# Substitutions in a minibinder against a Bacillaceae GNAT acetyltransferase

A helical lysine stands out at this site on the target, a GNAT acetyltransferase domain-containing protein from Bacillaceae. It meets the starting 69-residue minibinder through salt bridges, hydrogen bonds and nonpolar packing. The structures and the effects of each substitution are all computed predictions, not measurements.

Target sequence: MVEIKSAKVENYRIITELYEELIKEICEKTNTELNLPAKSQSLELCKQYLESETYKFFVAEIETEIVGFISVCSSYSLYAGGEFGVIQEFFVRPSYRSLKIGSMLLAKANEYGKQVGWKRLEVATPPLPQFDKSFVFYKNNGFIDGEGRKMKLEI

Starting binder: RFLVKLFDNDPFGDDDEVLESFEVTEEEFKEYADKYGLDYSKYTRLEIMYEYLKNNGFTDYAFSIRELN

Here is the predicted structure of the unmutated complex.
Amino acid sequence: MVEIKSAKVENYRIITELYEELIKEICEKTNTELNLPAKSQSLELCKQYLESETYKFFVAEIETEIVGFISVCSSYSLYAGGEFGVIQEFFVRPSYRSLKIGSMLLAKANEYGKQVGWKRLEVATPPLPQFDKSFVFYKNNGFIDGEGRKMKLEI
Amino acid sequence: RFLVKLFDNDPFGDDDEVLESFEVTEEEFKEYADKYGLDYSKYTRLEIMYEYLKNNGFTDYAFSIRELN
Repeated sequence: MVEIKSAKVENYRIITELYEELIKEICEKTNTELNLPAKSQSLELCKQYLESETYKFFVAEIETEIVGFISVCSSYSLYAGGEFGVIQEFFVRPSYRSLKIGSMLLAKANEYGKQVGWKRLEVATPPLPQFDKSFVFYKNNGFIDGEGRKMKLEI
Repeated sequence: RFLVKLFDNDPFGDDDEVLESFEVTEEEFKEYADKYGLDYSKYTRLEIMYEYLKNNGFTDYAFSIRELN
């Protein structure tokens, strides 16, 4: 009884909650702190992104409860041959795991990418080895390790 | 020595029920790499274990690897 739906603007509060839970899990599992926007900024950004055509959210719903989501946005590169999708956030609440919800969310994002003409989907996993399951999950779904490391500079 | 834990195939943290676990030695990783044509100096233990499990029929499972002391 899991339904995968395009998110609506009114879902911004629950999606922000799930995002915060994702960040908390990553920080706890990796013993790190992330320099992230304030919660009020995240809430407003989520609402703005839900209205955007280039930042797409899909939610997993069980009996009216949203229990997980995936978000993807467009990017562009010469090496990709044009427009491609980037998975930005991907989370399912722990009590709803092992029900294939992650696979269903990814399949929906892939279907959307094909519909809009994306050349590929890209993602950066959370840190390894704490999130080995993420790497394996993507390989099981046909992703190829890009071997690059994502670097960031605050401006 | 390394502990491998198998889970249902999902990308999230390892809070889920462990389906199975087993130990693998460094020597066994080298043997697996050789068996599947992987240069041991180029591939991670995660990648080597992926090929091992795939070639043994475990194609819809996630897993983690932890070094034991």

That lysine, Lys133, initially pairs with binder Asp10 and Asp16. These belong to a loop whose Pro11 and Phe12 rest against the target strand around Phe90. The binder's second helix and third strand cover the target helix running from Asp132 to Asn140. Each round alters the incumbent, the best design so far, and substituted residues are always the binder's.

1. Changing Gly13 to Asn, Tyr50 to Gln and Asp60 to Met appears to impair predicted binding severely. In the incumbent, the Gly13 backbone hydrogen-bonds to target Glu25 and Lys133, helical Tyr50 lies against Val136 and Lys139 while bonding to Asn140, and Asp60 pairs with Lys100. The variant has no reliable placement, perhaps because it gives up loop flexibility, a ring and a charge at once. The starting design stays.

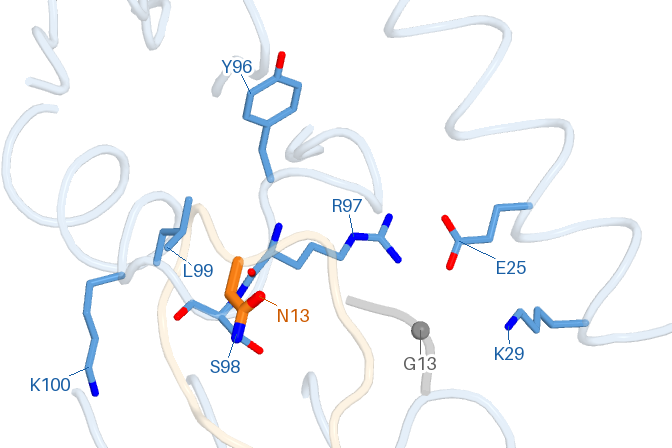
Gly13 to Asn laid onto the earlier pose, with the old residue gray, the new one orange and target residues, including Glu25, Lys29 and Arg97, blue. Throughout, dashed lines are the polar contacts of just the one model drawn; only those that persist from model to model count as bonds in the text.

2. Under Pro11 to Tyr, Phe12 to Glu and Ala62 to Val, the interface is predicted to become much stronger. Tyr11 takes over the packing that Phe12 provided against target Phe90, Phe91 and Val92, and hydrogen-bonds to the Phe90 backbone. Glu12 forms a salt bridge with target Lys29 and bonds to Ser134, despite the nearby negative charge of target Glu25. On the third strand, Val62 reaches Val136 and Phe137 as well as Lys133.

The surrounding contacts shift too: binder Asn9 and Asp10 gain hydrogen bonds to Lys100, Asp10 loses its salt bridge, and Asp8 and Gly13 lose bonds to target Ser98 and Glu25, respectively. The loop plausibly benefits from keeping aromatic packing while adding polar anchors, although no substitution is isolated. All three are carried forward.

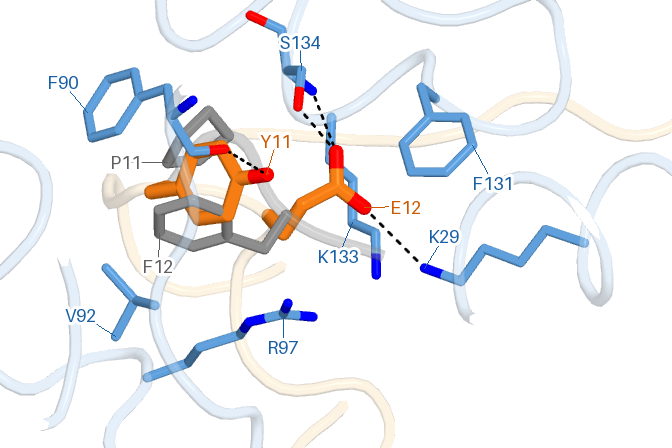
Phe12 to Glu and Pro11 to Tyr, with target Lys29, Phe90, Val92 and Ser134.

3. The variant with Asp10 to Trp, Val62 to Gln and Phe63 to Tyr is built from the new incumbent and is predicted to be by far the weaker binder. Asp10 hydrogen-bonds to the target backbone from Lys100 to Ser103, where a helix begins, a setting that typically suits a carboxylate. Tryptophan cannot reproduce that arrangement, and the strand substitutions add polarity against Val136. Either could explain why the variant finds no dependable pose.

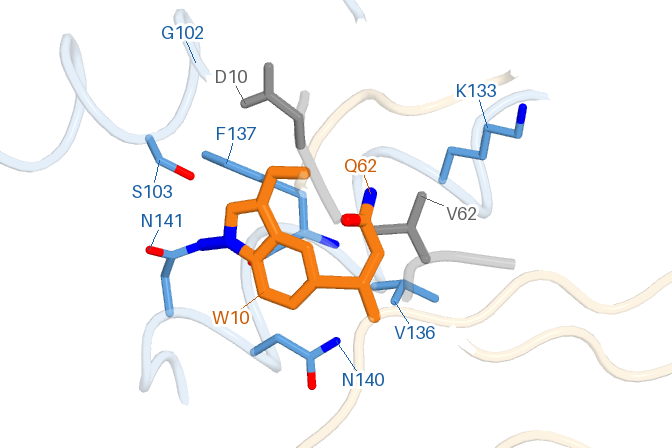
Asp10 to Trp and Val62 to Gln, with target Gly102, Ser103, Val136 and Phe137.

4. Changing Asp15 to Glu, Tyr50 to Ile and Tyr61 to Asn appears to weaken modelled binding greatly. In the incumbent, Asp15 pairs with target Lys133, while Tyr50 and the Tyr61 backbone hydrogen-bond to Asn140. Isoleucine lacks the reach and hydroxyl of Tyr50, a possible cost, but the variant's own contacts are too uncertain to read.

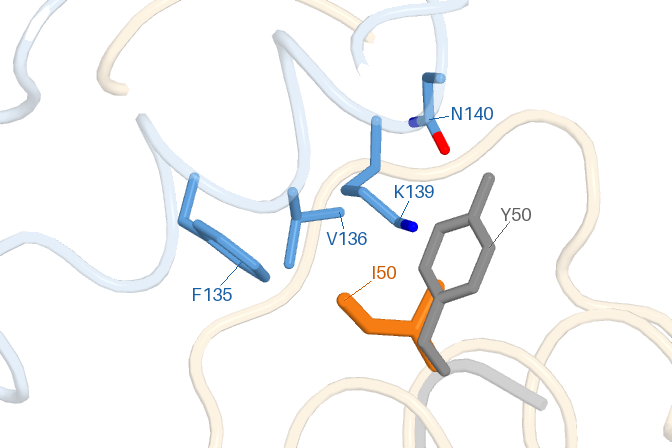
Tyr50 to Ile, with target Val136, Lys139 and Asn140.

5. Under Asp10 to Ser, Gly13 to Tyr and Val62 to His, the interface is expected to become far weaker. Serine removes the charge at the start of the target helix, tyrosine adds bulk where Gly13 only grazes Arg97 and Ser98, and histidine brings a polar ring to Val136 and Phe137. With no trustworthy pose, each remains a possible cause.

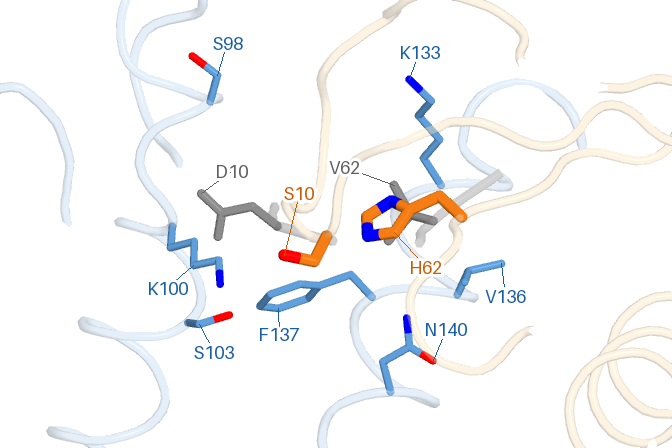
Asp10 to Ser and Val62 to His, with target Lys100, Ser103, Val136 and Phe137.

6. The variant carrying Asn9 to Leu, Leu46 to Tyr and Tyr61 to Phe is computed to bind much more weakly than the incumbent. Loop residue Asn9 hydrogen-bonds to target Asn140, which a leucine side chain cannot do. Helical Leu46 sits against Asp132 and Phe135, where tyrosine may fit poorly. Tyr61 bonds through its backbone, which phenylalanine could preserve, but the complex is not modelled with confidence.

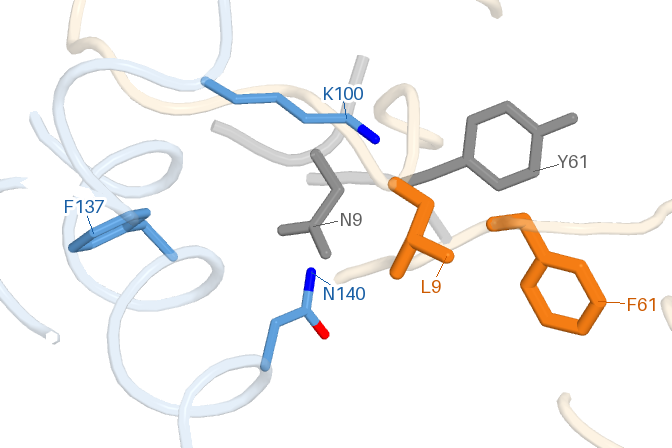
Asn9 to Leu and Tyr61 to Phe, with target Lys100, Phe137 and Asn140.

7. Changing Tyr11 to Phe, Glu12 to Asp and Leu46 to Tyr appears to reduce predicted binding sharply. The loop substitutions are conservative, yet phenylalanine has no hydroxyl to offer the target Phe90 backbone, and aspartate may be too short to join target Lys29 and Ser134. No settled pose confirms this, and the larger ring at position 46 could also contribute.

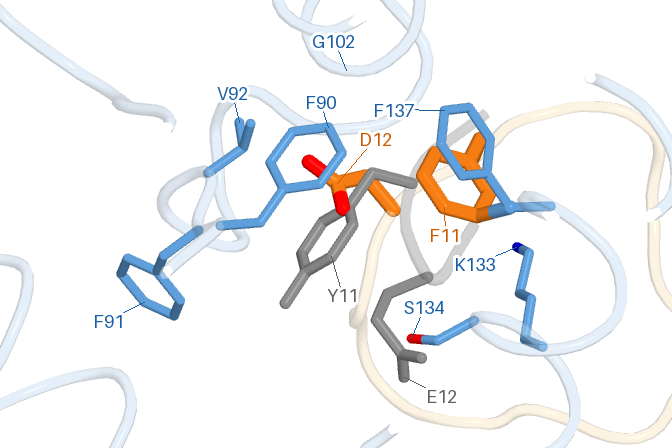
Glu12 to Asp and Tyr11 to Phe, with target Phe90, Val92, Lys133 and Ser134.

8. Under Asp8 to Thr, Leu46 to His and Ser64 to Arg, the modelled interface becomes much weaker. Asp8, on the first strand, rests against target Ser98, and Ser64, on the third, just brushes Asp132 and Lys133. Arginine might crowd or repel that lysine, and histidine may suit Phe135 less well than leucine does, though the variant's position is unresolved.

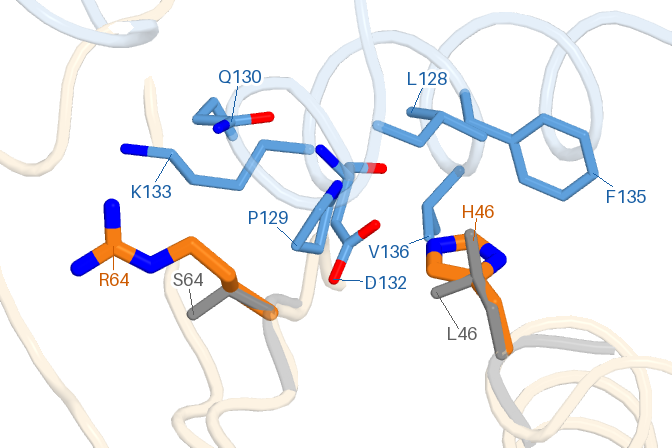
Leu46 to His and Ser64 to Arg laid onto the earlier pose, with target Asp132, Lys133 and Phe135.

9. Built from the incumbent, the variant with Asp10 to Thr, Glu12 to Arg and Asp15 to Leu is a far weaker binder in the prediction. The original acids engage target Lys100, Lys29 and Lys133, respectively. Removing them and adding a positive charge probably spoils the loop's match to this basic surface, and no credible pose emerges.

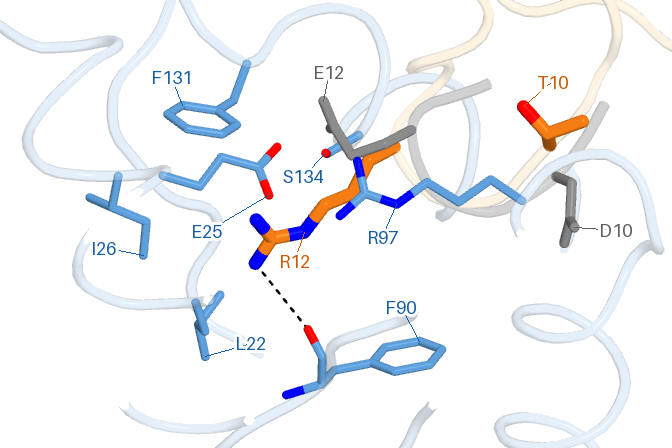
Glu12 to Arg and Asp10 to Thr, with target Glu25, Arg97, Phe131 and Ser134.

10. Changing Asp8 to Thr, Asp10 to His and Glu12 to Gln appears to impair computed binding heavily. Glutamine keeps the length of Glu12 but cannot form its salt bridge with target Lys29. The other substitutions remove acids beside Ser98 and the Lys100 backbone. Lost charge is a reasonable explanation, although the variant cannot be placed reliably.

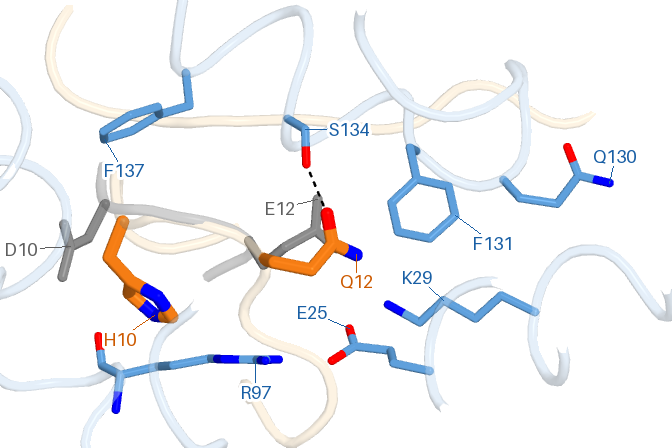
Glu12 to Gln and Asp10 to His, with target Glu25, Lys29, Arg97 and Ser134.

11. Under Tyr11 to Phe, Glu12 to Asp and Gly13 to Asp, the interface is predicted to weaken greatly. The loop pair from round 7 recurs with Leu46 intact, and the pose is again uncertain. An extra acid near target Arg97 does not rescue it, suggesting that precise bonding to Phe90, Lys29 and Ser134, or glycine's flexibility, matters more than net charge.

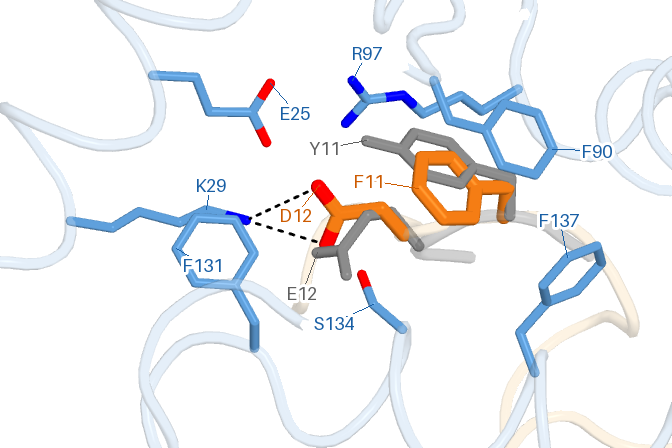
Glu12 to Asp and Tyr11 to Phe, with target Lys29, Phe90, Arg97 and Ser134.

12. The variant with Phe7 to Asn, Asp8 to Leu and Asp14 to Asn is expected to bind far more weakly than the incumbent. Phe7 and Asp8 hold the first strand against target Lys133 and Ser98, while loop residue Asp14 bonds to Ser98 through its backbone. Losing the ring against the lysine may matter, but there is no convincing pose to separate the effects.

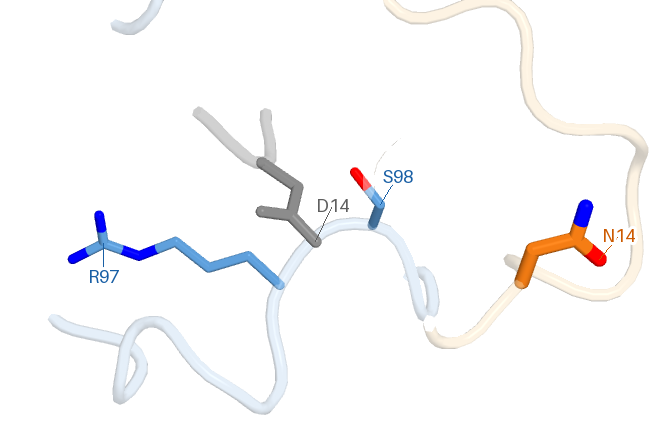
Asp14 to Asn laid onto the earlier pose, with target Arg97 and Ser98.

13. Changing Asp10 to Trp, Tyr11 to Leu and Glu12 to Asn appears to cause a large loss of predicted binding. These neighbours tie the loop to the target backbone around Gly102, the Phe90 strand and Lys29, respectively. Removing both carboxylates and the tyrosine ring likely undermines those attachments together, consistent with the lack of a well-defined complex.

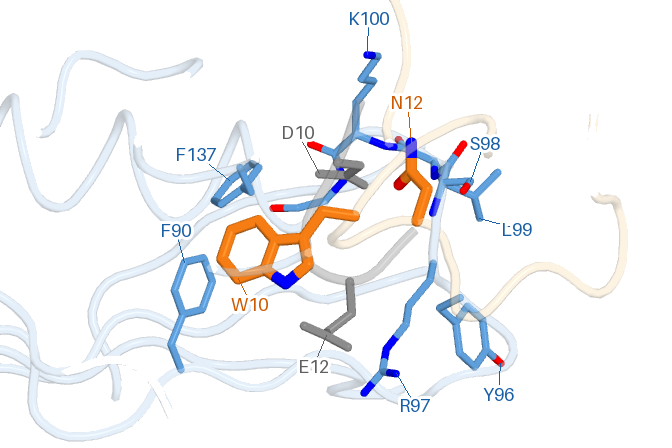
Asp10 to Trp and Glu12 to Asn laid onto the earlier pose, with target Phe90, Arg97 and Lys100.

14. Under Phe7 to Asp, Tyr11 to Arg and Arg66 to Met, the computed interface becomes far weaker. Charged groups replace the rings lying against target Lys133 and the hydrophobic stretch from Phe90 to Val92. Arg66, on the third strand, has no persistent target contact, so the lost rings are the likelier cause, although the new pose is indeterminate.

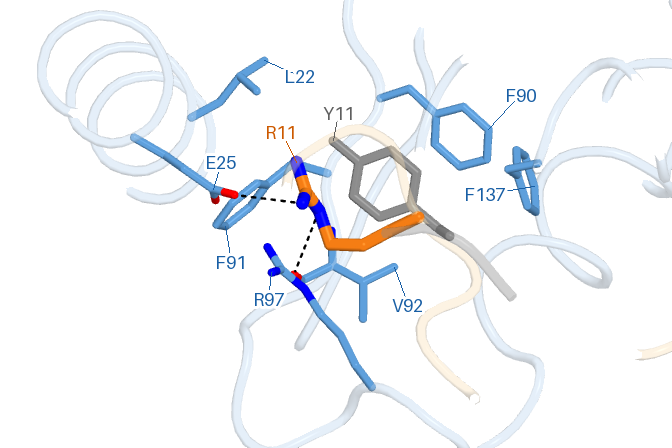
Tyr11 to Arg, with target Phe90, Phe91, Val92 and Arg97.

15. The variant combining Asn9 to Phe, Glu12 to Asp and Gly13 to Asp is modelled as a much weaker binder than the incumbent. It loses the amide that bonds to target Asn140, shortens the acid that reaches target Lys29 and restricts the loop backbone. It has no reliable placement, and the individual costs remain unknown.

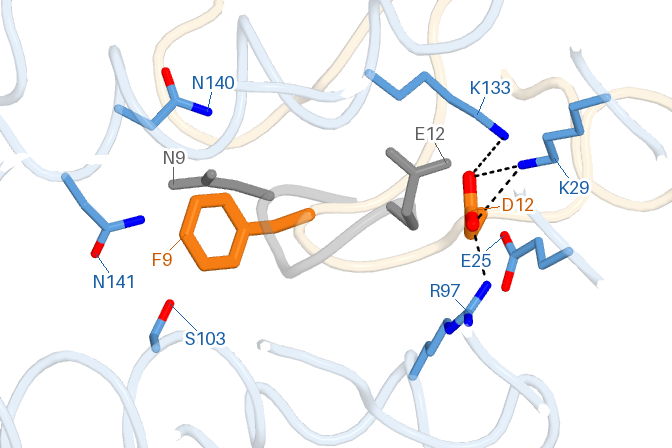
Glu12 to Asp and Asn9 to Phe, with target Lys29, Lys133 and Asn140.

16. Changing Phe7 to Trp, Thr59 to Asn and Asp60 to Trp appears to impair predicted binding severely. Trp7 still lies against target Lys133. In the loop before the third strand, Asn59 loses a marginal contact with Asn140, and Trp60 settles against that residue, whereas Asp60 only skims Lys100. Binder Asp8 also loses its packing with Ser98. These modest shifts do not explain so large a decline.

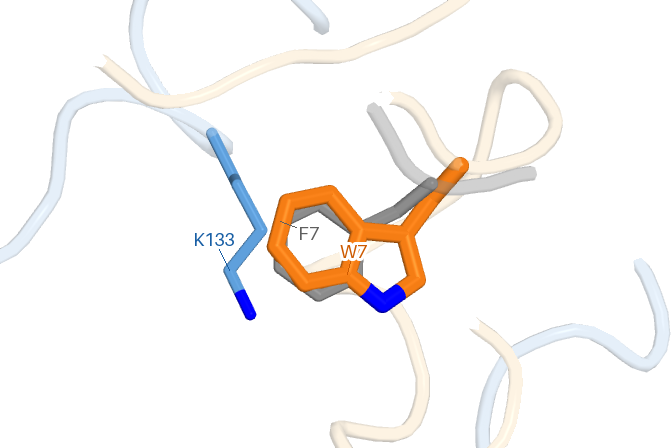
Phe7 to Trp, with target Lys133.

17. Under Glu12 to Lys, Asp14 to Glu and Phe63 to Asn, the interface is expected to become much weaker. Lysine reverses the charge facing target Lys29, and asparagine removes the ring covering Val136. Both seem more disruptive than lengthening Asp14, which bonds to Ser98 through its backbone, but the variant's arrangement is uncertain. The round 2 design remains the incumbent.

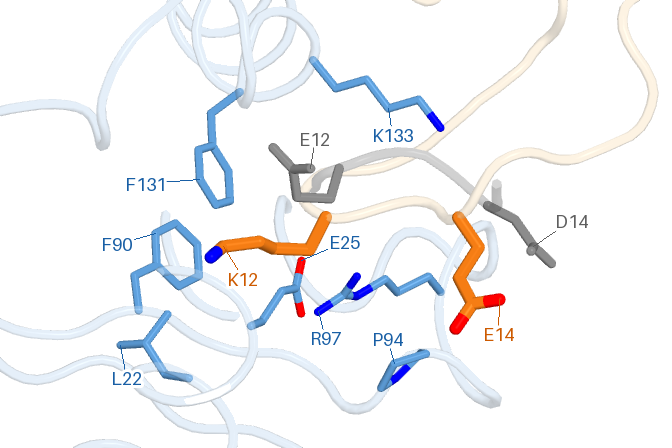
Glu12 to Lys and Asp14 to Glu, with target Glu25, Arg97, Phe131 and Lys133.

18. The variant with Arg1 to Met, Asp14 to Asn and Arg66 to Glu is built from the incumbent and is predicted to be the stronger binder. Positions 1 and 66 make no lasting target contact before or after, and Asn14 only grazes target Arg97 and Ser98, without the earlier backbone bond. The contacts do not account for the gain; a more negative binder may simply suit this basic site. All three substitutions are carried forward.

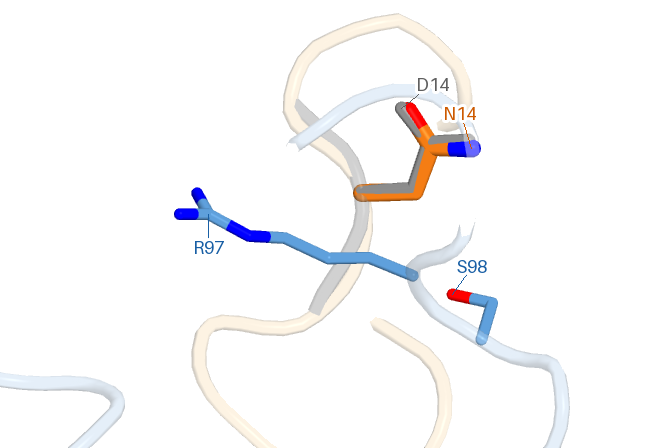
Asp14 to Asn, with target Arg97 and Ser98.

19. Changing Asn9 to Asp, Glu12 to Asn and Asn14 to Thr appears to weaken predicted binding greatly. Asp9 preserves the contacts with target Lys100 and Asn140, and Thr14 remains peripheral. Asn12 keeps its packing with Arg97 and its backbone bond to Lys133, but loses the salt bridge to target Lys29, the bonds to Ser134 and the packing against Phe131 and Lys133. This points to position 12 without isolating it, and the incumbent stays.

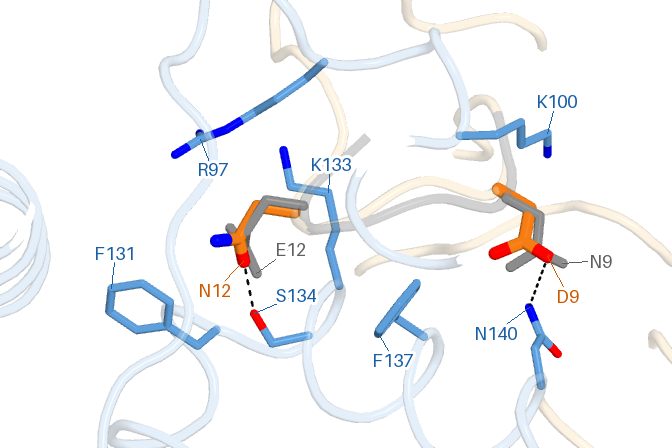
Glu12 to Asn and Asn9 to Asp, with target Arg97, Lys100, Ser134 and Asn140.

The best design overall comes from round 18. It carries Arg1 to Met, Pro11 to Tyr, Phe12 to Glu, Asp14 to Asn, Ala62 to Val and Arg66 to Glu. Its interface is confidently modelled, and its predicted binding is far better than that of the starting design.

Final binder: MFLVKLFDNDYEGNDDEVLESFEVTEEEFKEYADKYGLDYSKYTRLEIMYEYLKNNGFTDYVFSIEELN

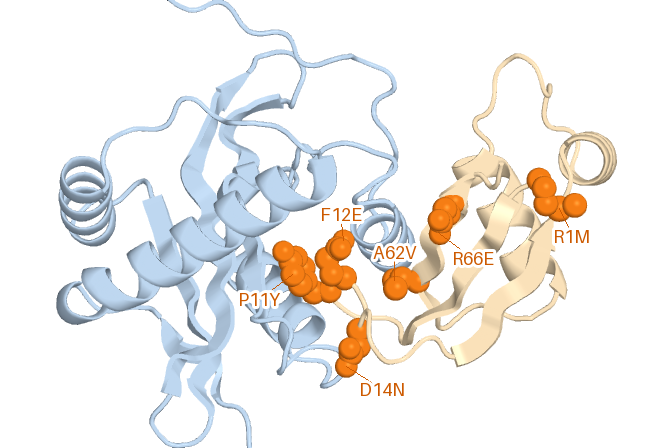
The whole final complex, with the target pale blue, the binder pale orange and side chains that differ from the start as orange spheres.

For this target, the predictions favor a binder loop with precisely placed acids flanking an aromatic residue. Position 10 suits an aspartate that meets the target backbone from Lys100 to Ser103. Position 11 suits a tyrosine that both covers and hydrogen-bonds to the Phe90 strand. Position 12 suits a glutamate, with the length and charge to engage target Lys29 and Ser134. Nearby, binder Asn9 bonds to Asn140, and Asp15 pairs with target Lys29 and Lys133.

Along the target helix from Asp132 to Asn140, the favored design supplies nonpolar or aromatic side chains at Phe7, Leu46, Tyr50, Val62 and Phe63, supported by backbone hydrogen bonds from Tyr61 and Ile65. Because substitutions always come in groups, the preference at any one position is an inference. Within that limit, the predictions favor keeping Gly13 and Tyr11, and they argue against removing the acid at position 10, shortening, neutralizing or reversing the one at position 12, or putting polar side chains in place of the hydrophobic ones that face the target helix.